Mutations at the interface of a minibinder and a LuxR family regulator

The starting design was a 93-residue minibinder that lay with its fifth strand alongside a strand of its target, a LuxR family transcriptional regulator from Sinorhizobium. Every structure and binding outcome described here was computed rather than measured.

Target sequence: MKESSEPTLRREADEDMSFEFDPASVRTEYELLHLMRRLIARYRFQRFLIARLPLAEQQRFSESLVLSNWPAELVRQYDVSGAFHASVLVERLRQTKLPLAGGAELLDAARGDGGEMSVRQLQADSDMARHFALLLHTTYGEPFVVMLSGARDEPVGAERAVLYLTLVQLFECLERTFDAGSTVREKLSGREIECLRWAAAGKSSDEIAIILGISAYTVSSYFKSATRKLDAVNRMQAIARAMRMKLI

Starting binder sequence: GGERYRLRLRVHGPPPIEFLDAPPEEDDDDVDAELTNEDGETERFPAKARVSKDEDGRLILRLEHRGKVRFFRLFTILVADDELLFEAEEIDR

The two are predicted to dock like this:
């Protein structure tokens, strides 16, 4: 291969797009914060956000955030309006496994005419002009939005591929931090999952107790705990939510 | 575990990211703290604050107000231009 006289191809395949880090060095959200800051600097973005896509209808935007450097006033405005979760971006991300890229219109409300509120007004500066976003799931199916924003054209070709894989790798590191400290109340236990699965199969609490070798009182306790963790009002809603999230 | 809070800190002086990165032997910074518990009850107070790391590398926030010292293990980290937001658990240190 002697195509050394084609510098354009060499520059496009250049180490400019590489991003290296040691996954074992990422043990907390603090290390991940700094990795995200390095990533946005490397790829010329200015803002980032990692947020749970909420399971509960009334969760505020700020309560869904895990890591971000978004302006505080923007976060506050989304807390009041709830508009982020109703945005074009979130609706489109739920319909694809591929990254989305675009401009300020992605943050418009998906429905209605009131969705250009604070985001476009606050994005008079360029830090929030263009977006690159993924919907990623934990190994147990919890959806997250991972989003970069800045004053650059959308990543294409090899750069898009490198960014996508890098963000997936960083997200896997983030998921490990959940196990270390922050996910105890959000995760269903193995017994809670078993109870939900048998109930979805039509078993009564007494039947589940026999199957699992525990008391019916204990089965009831697992259902109460699972229902609270799923933010459901009763067992039937808890089963339905668990099925929709593919936890059972 | 201890009580859970949402913390908002407005740091006087250094940018918020420099506050997070400051060595633990540095002097405390002045902050305006806002703590909201799980019941939605909010307390607001000025404080002396600094961040350190535990043996696992997790951030520990120390707040001192009127001679009373409180410690918080930090989870969620939101770094805005002029303030910090955390999810946290109050601990005995």
């Amino acid at each position: 291969m002697k195509e050394s006289s084609e510098p354009t191809l060499r520059r496009e395949a250049d180490e400019d797009m590489s991003f290296e880090f040691d996954p074992a060095s990422v043990r907390t959200e603090y290390e991940l914060l700094h990795l995200m800051r390095r990533l946005i600097a490397r790829y010329r973005f200015q803002r980032f956000l990692i947020a749970r896509l909420p399971l509960a209808e009334q969760q505020r935007f700020s309560e869904s955030l895990v890591l971000s450097n978004w302006p505080a006033e923007l976060v506050r405005q989304y807390d009041v309006s709830g508009a982020f979760h109703a945005s074009v971006l979130v609706e489109r991300l739920r319909q694809t496994k591929l990254p989305l890229a675009g401009g300020a219109e992605l943050l418009d409300a998906a429905r209605g005419d009131g969705g250009e509120m604070s985001v476009r007004q606050l994005q008079a500066d360029s830090d929030m002009a263009r977006h690159f976003a993924l919907l990623l799931h934990t190994t147990y199916g919890e959806p997250f939005v991972v989003m970069l924003s800045g004053a650059r054209d959308e990543p294409v070709g090899a750069e898009r591929a490198v960014l996508y894989l890098t963000l997936v790798q960083l997200f896997e590191c983030l998921e490990r931090t959940f196990d270390a400290g922050s996910t105890v109340r959000e995760k269903l236990s193995g017994r809670e999952i078993e109870c939900l699965r048998w109930a979805a199969a039509g078993k009564s609490s007494d039947e589940i107790a026999i199957i699992l070798g525990i008391s019916a009182y204990t089965v009831s306790s697992y259902f109460k705990s699972a229902t609270r963790k799923l933010d459901a009002v009763n067992r039937m809603q808890a089963i339905a939510r668990a099925m929709r999230m593919k936890l059972i | 575990g201890g009580e859970r809070y949402r913390l908002r800190l407005r740091v006087h002086g250094p940018p918020p990211i420099e506050f997070l990165d400051a060595p633990p032997e540095e002097d405390d910074d002045d902050v305006d703290a806002e703590l909201t518990n799980e019941d939605g009850e909010t307390e607001r107070f000025p404080a002396k604050a600094r961040v350190s790391k535990d043996e696992d590398g997790r951030l520990i926030l120390r707040l001192e107000h009127r001679g009373k010292v409180r410690f918080f293990r930090l989870f969620t980290i939101l770094v805005a231009d002029d303030e910090l937001l955390f999810e946290a658990e109050e601990i005995d240190r």

The binder's Ile77 and Val79 formed backbone hydrogen bonds with the target strand at Val66 and Ser68. Beside this pairing, the binder's first helix met a target helix, with Ile17 against the target's His34 and Arg37. In the loop after the fifth strand, the binder's Asp81 formed a salt bridge with the target's Arg47.

The first round put glutamate in place of the binder's Asp56, a loop residue that grazed the target's Arg27 and Thr28. The predicted binding call was no change, and the starting design was retained. Glu56 only brushed the target's Thr28, suggesting that a longer acid found little to engage there.

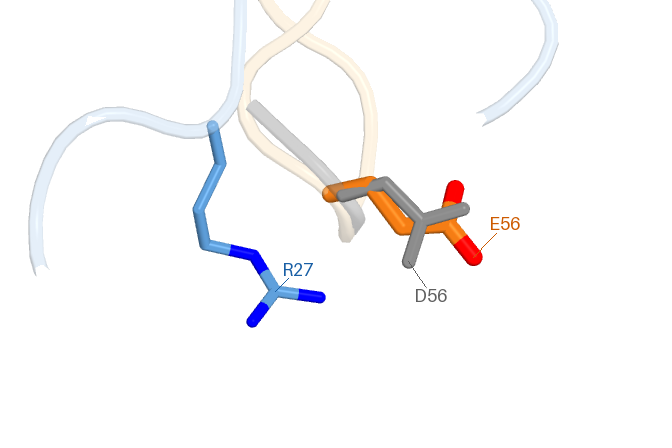
Glutamate in place of Asp56 near the target's Arg27, with the old side chain gray, the new one orange and target residues blue. Throughout, dashed lines are the polar contacts of just the one model drawn; the text follows the consensus of the predictions, so the two can differ.

The second round put aspartate in place of the binder's Glu83, a loop residue that rested on the target's Ala72 and formed a salt bridge with its Arg76. I read the prediction as a loss for binding, and the mutation was dropped. Asp83 held no consistent contact, probably because it was one carbon too short to carry the same charge to its partner.

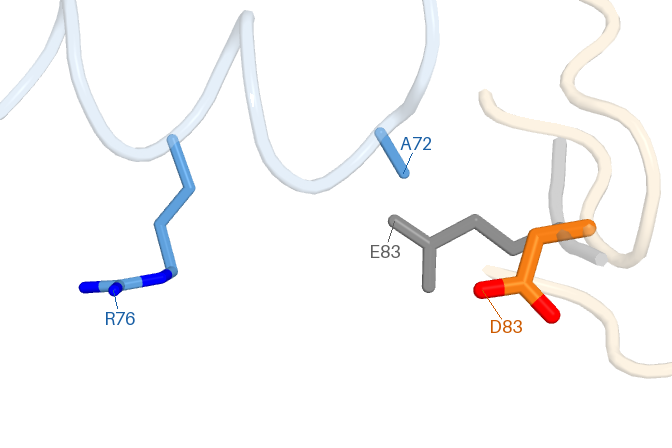
Aspartate in place of Glu83, with the target's Ala72 and Arg76.

Arginine was next tried in place of the binder's Phe75, a fifth-strand residue in faint contact with the target's Gly181. The variant was predicted to enhance affinity and became the best design so far. Arg75 lay against that glycine and hydrogen-bonded to its backbone. A long hydrogen-bond donor seemed to suit this target loop better than an aromatic ring.

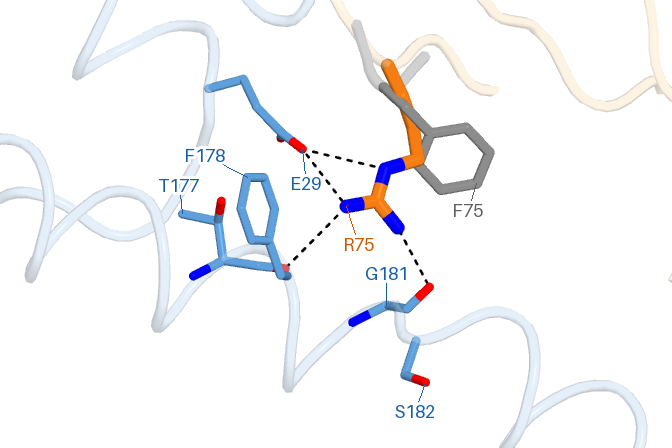
Arginine in place of Phe75, with the target's Glu29, Thr177, Gly181 and Ser182.

The fourth round put asparagine in place of the neighboring Thr76, which rested on the target's Leu65 and Val66. The computed call was a gain, and the mutation was carried forward with Arg75. Asn76 kept the Val66 contact and made a backbone hydrogen bond to the target's Glu29, while the binder's Arg6 gained a salt bridge to the target's Glu63. Since a backbone bond needs no particular side chain, the benefit may have come from how the strand settled.

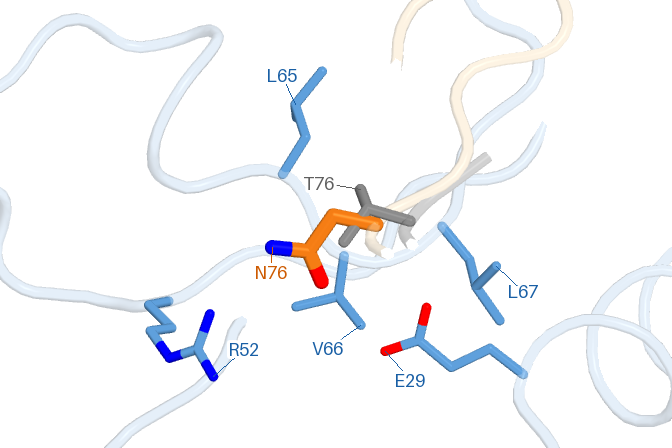
Asparagine in place of Thr76, with the target's Glu29, Leu65, Val66 and Leu67.

Threonine then went in place of the binder's Val79, which leaned on the target's Leu33 and paired through its backbone with the target's Ser68. As I saw it, the prediction was a large loss for binding, and valine stayed. Thr79 kept the pairing and added a hydrogen bond, but the Leu33 contact disappeared, as did the salt bridge from the binder's Asp81. The two side chains are similar in shape, so the likely cost was a hydroxyl where a methyl group had met a hydrophobic surface.

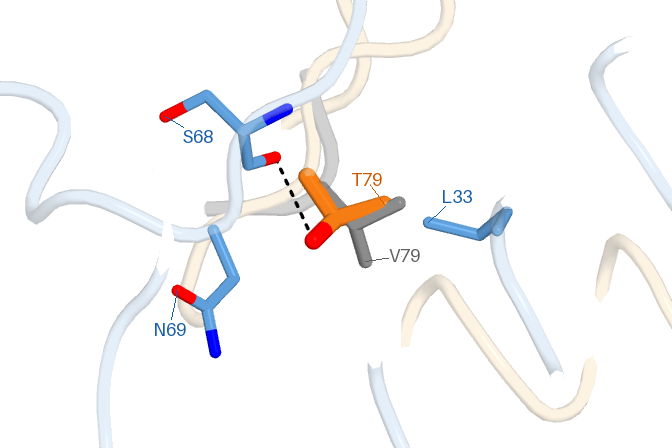
Threonine in place of Val79, with the target's Leu33, Ser68 and Asn69.

The sixth round put isoleucine in place of the binder's Asn76, which touched the target's Val66 and bonded through its backbone to the target's Glu29. This variant was predicted to raise affinity and became the best design so far. The binder shifted, and Ile76 kept the backbone bond while settling against the target's Glu29, Tyr30 and Leu67. The binder's Arg75 gained a salt bridge to Glu29 and a hydrogen bond to the target's Thr177 backbone, although its Arg6 lost the bridge to Glu63. Hydrophobic packing and a better-placed Arg75 probably both contributed.

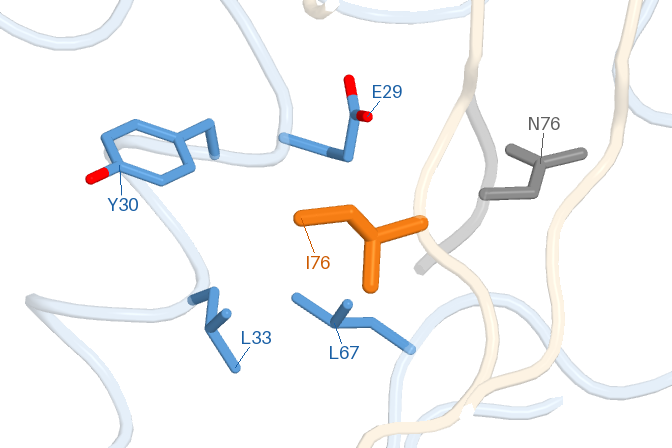
Isoleucine in place of Asn76, with the old binder laid onto the new pose beside the target's Glu29, Tyr30, Leu33 and Leu67.

Threonine was then tried in place of the binder's Arg4, a first-strand residue with no lasting target contact. The predicted call was no change, and arginine was kept. Thr4 was equally detached, consistent with a position outside the interface.

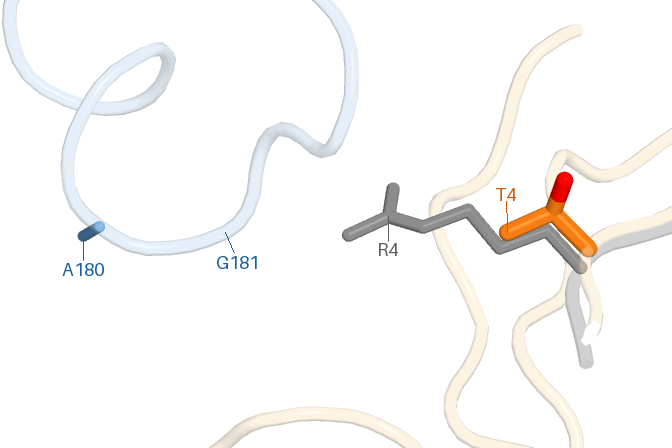
Threonine in place of Arg4, with the target's Ala180 and Gly181.

The eighth round put glutamate in place of the binder's Arg75, which by then touched the target's Glu29, Thr177 and Ser182, bridging to the first and hydrogen-bonding to the second. I took the prediction as a large loss for binding, and the mutation was discarded. Glu75 kept only its contact with Glu29. The reversal presumably replaced attraction with repulsion, and a carboxylate could not donate the hydrogen bonds that arginine had supplied.

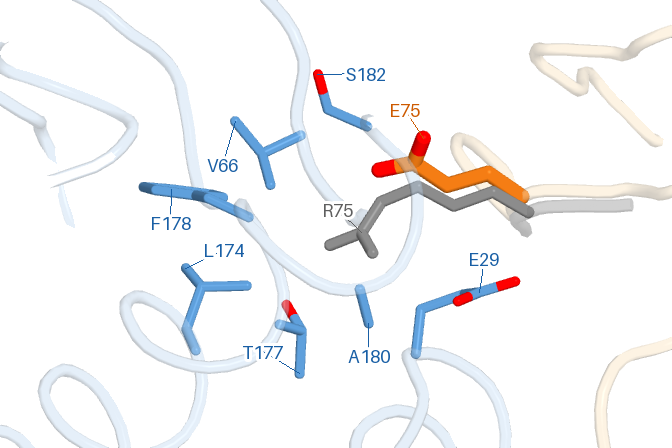
Glutamate in place of Arg75, with the target's Glu29, Thr177 and Ser182.

Asparagine next went in place of the binder's Leu59, a fourth-strand residue resting on the target's Tyr30. The variant was predicted to preserve affinity and was not adopted. Asn59 only skimmed the target's Glu29 and Tyr30, implying that the leucine's packing had contributed little.

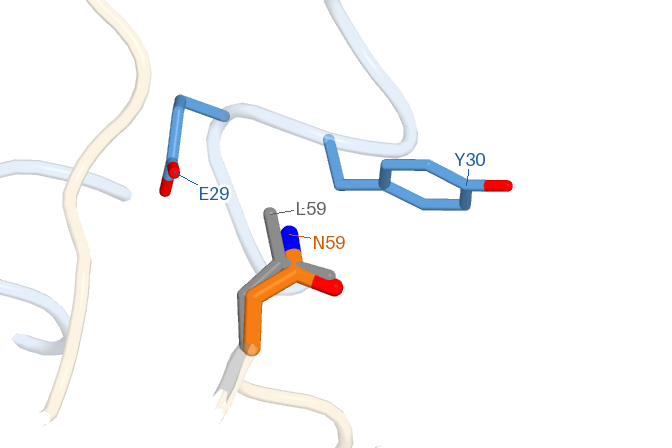
Asparagine in place of Leu59, with the old binder laid onto the new pose beside the target's Glu29 and Tyr30.

The tenth round put lysine in place of the adjacent Arg58, which lightly touched the target's Thr28. The computed call was no change, so arginine remained. Lys58 rested on Thr28 and formed salt bridges with the target's Glu29 and Asp179. These contacts did not explain the flat result, though surface salt bridges often barely repay the cost of displacing water.

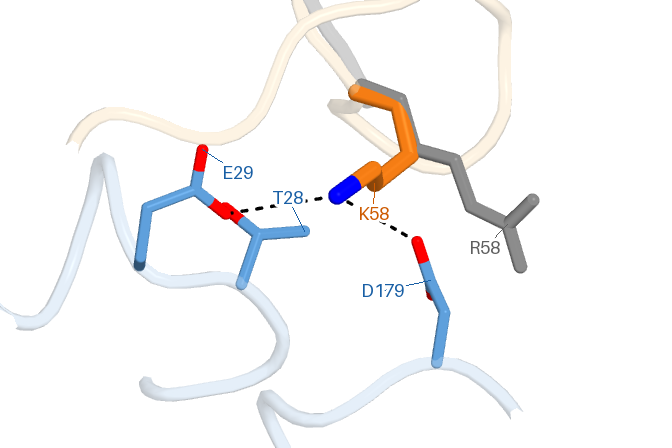
Lysine in place of Arg58, with the target's Thr28, Glu29 and Asp179.

Methionine was then tried in place of the binder's Ile76, which sat against the target's Glu29, Tyr30 and Leu67. To my eye the prediction was a loss for binding, and isoleucine was retained. Met76 kept those contacts and also reached the target's Leu33, but the binder's Arg75 lost its salt bridge to Glu29 and its hydrogen bonds to Thr177. Hydrophobicity alone was apparently insufficient, and the longer, more flexible side chain may have unsettled its neighbor.

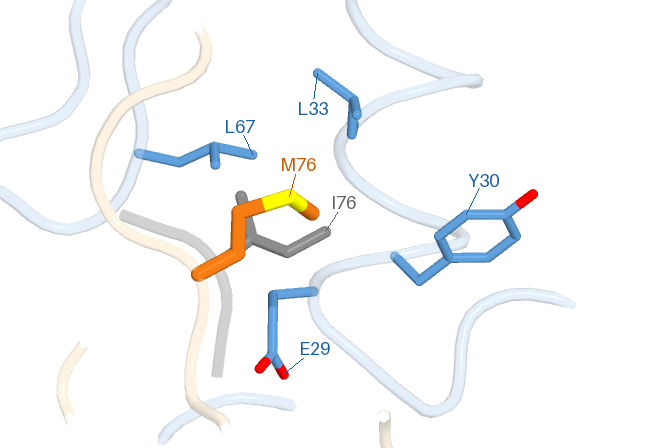
Methionine in place of Ile76, with the target's Glu29, Tyr30, Leu33 and Leu67.

The twelfth round put threonine in place of the binder's Glu87, a sixth-strand residue that just reached the target's Thr183. Predicted affinity was preserved, and the best design so far stood. Thr87 made no persistent contact, so the original touch was probably dispensable.

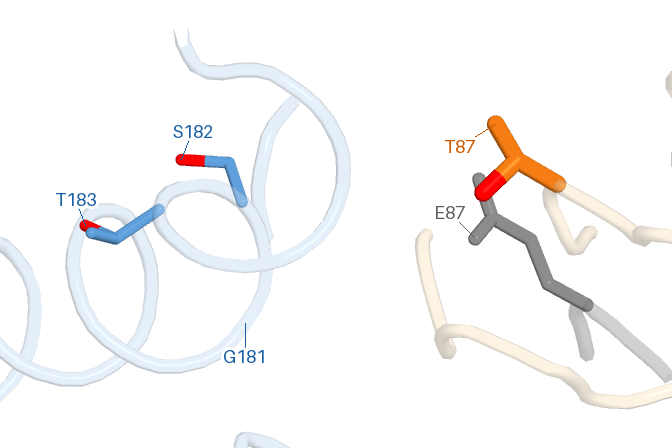
Threonine in place of Glu87, with the target's Gly181, Ser182 and Thr183.

Lysine then went in place of the binder's Leu20, a first-helix residue in marginal contact with the target's Tyr30 and Leu33. The predicted call was a large loss, and the mutation was dropped. The variant could not be placed reliably on the target, leaving no contacts to interpret. A charge may have been poorly tolerated beside this hydrophobic patch, or the leucine may have supported the binder's own fold.

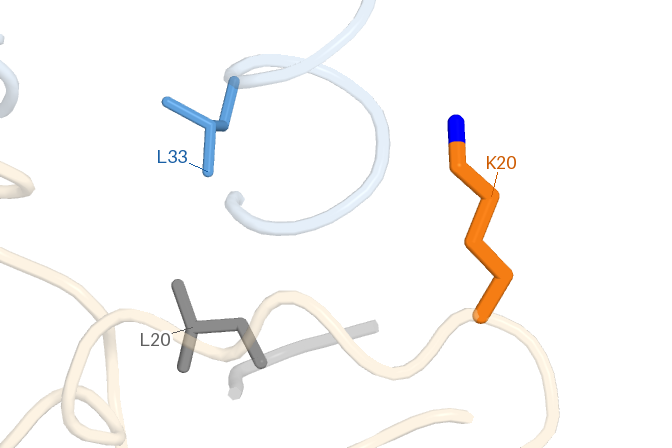
Lysine in place of Leu20, with the variant laid onto the earlier design's pose beside the target's Leu33.

The fourteenth round put proline in place of the binder's Leu78, a fifth-strand residue nestled against the target's Ser68, Asn69, Trp70, Ala72 and Val75. I read this prediction as a large loss for binding, and leucine stayed. No trustworthy bound arrangement emerged. Proline lacks an amide hydrogen and restricts the backbone, so it probably distorted the pairing strand as well as removing the leucine's packing.

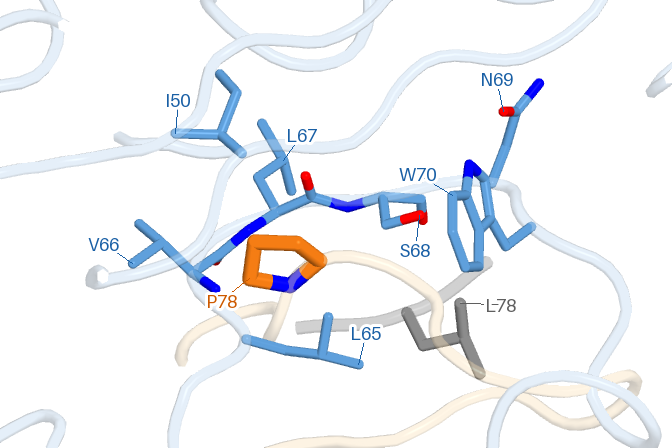
Proline in place of Leu78, with the variant laid onto the earlier design's pose beside target residues including Ser68, Asn69 and Trp70.

Glutamate was tried in place of the binder's Asp21, a first-helix residue hydrogen-bonded to the target's Tyr30 and His34. The variant was predicted to preserve affinity and was not carried forward. Glu21 gave up those bonds, rested on His34 and formed a salt bridge with the target's Arg37, apparently an even trade.

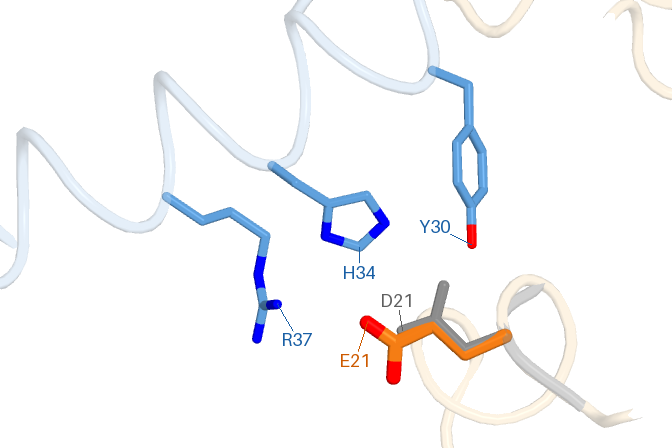
Glutamate in place of Asp21, with the target's Tyr30, His34 and Arg37.

The best design overall was that of the sixth round, with arginine in place of Phe75 and isoleucine in place of Thr76. It had a confidently modelled interface and was predicted to bind far better than the starting design.

Final binder sequence: GGERYRLRLRVHGPPPIEFLDAPPEEDDDDVDAELTNEDGETERFPAKARVSKDEDGRLILRLEHRGKVRFFRLRIILVADDELLFEAEEIDR

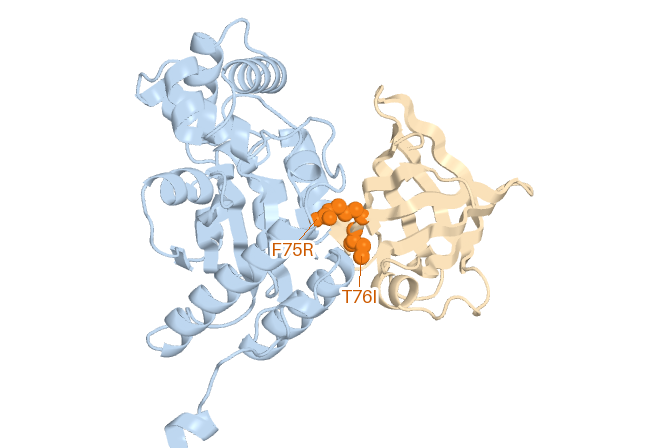
The final complex, with the target pale blue, the binder pale orange and the side chains that differ from the start as orange spheres.

Against this target, the predictions favored an interface carried by binder positions 75 to 79, on an undistorted strand paired with the target's Ser68. They favored arginine at 75, reaching the target's Glu29 and Thr177, and a compact, branched hydrophobic residue at 76, against its Tyr30 and Leu67. They also favored keeping leucine at 78 and 20, nonpolar valine at 79 against the target's Leu33, and glutamate rather than the shorter aspartate at 83. Binder positions 4, 21, 56, 58, 59 and 87 tolerated the mutations tried, and new salt bridges there brought no predicted gain. The changes to avoid were an acid at 75, methionine at 76, proline within the pairing strand, and polar or charged groups at 79 and 20, near the target's Leu33.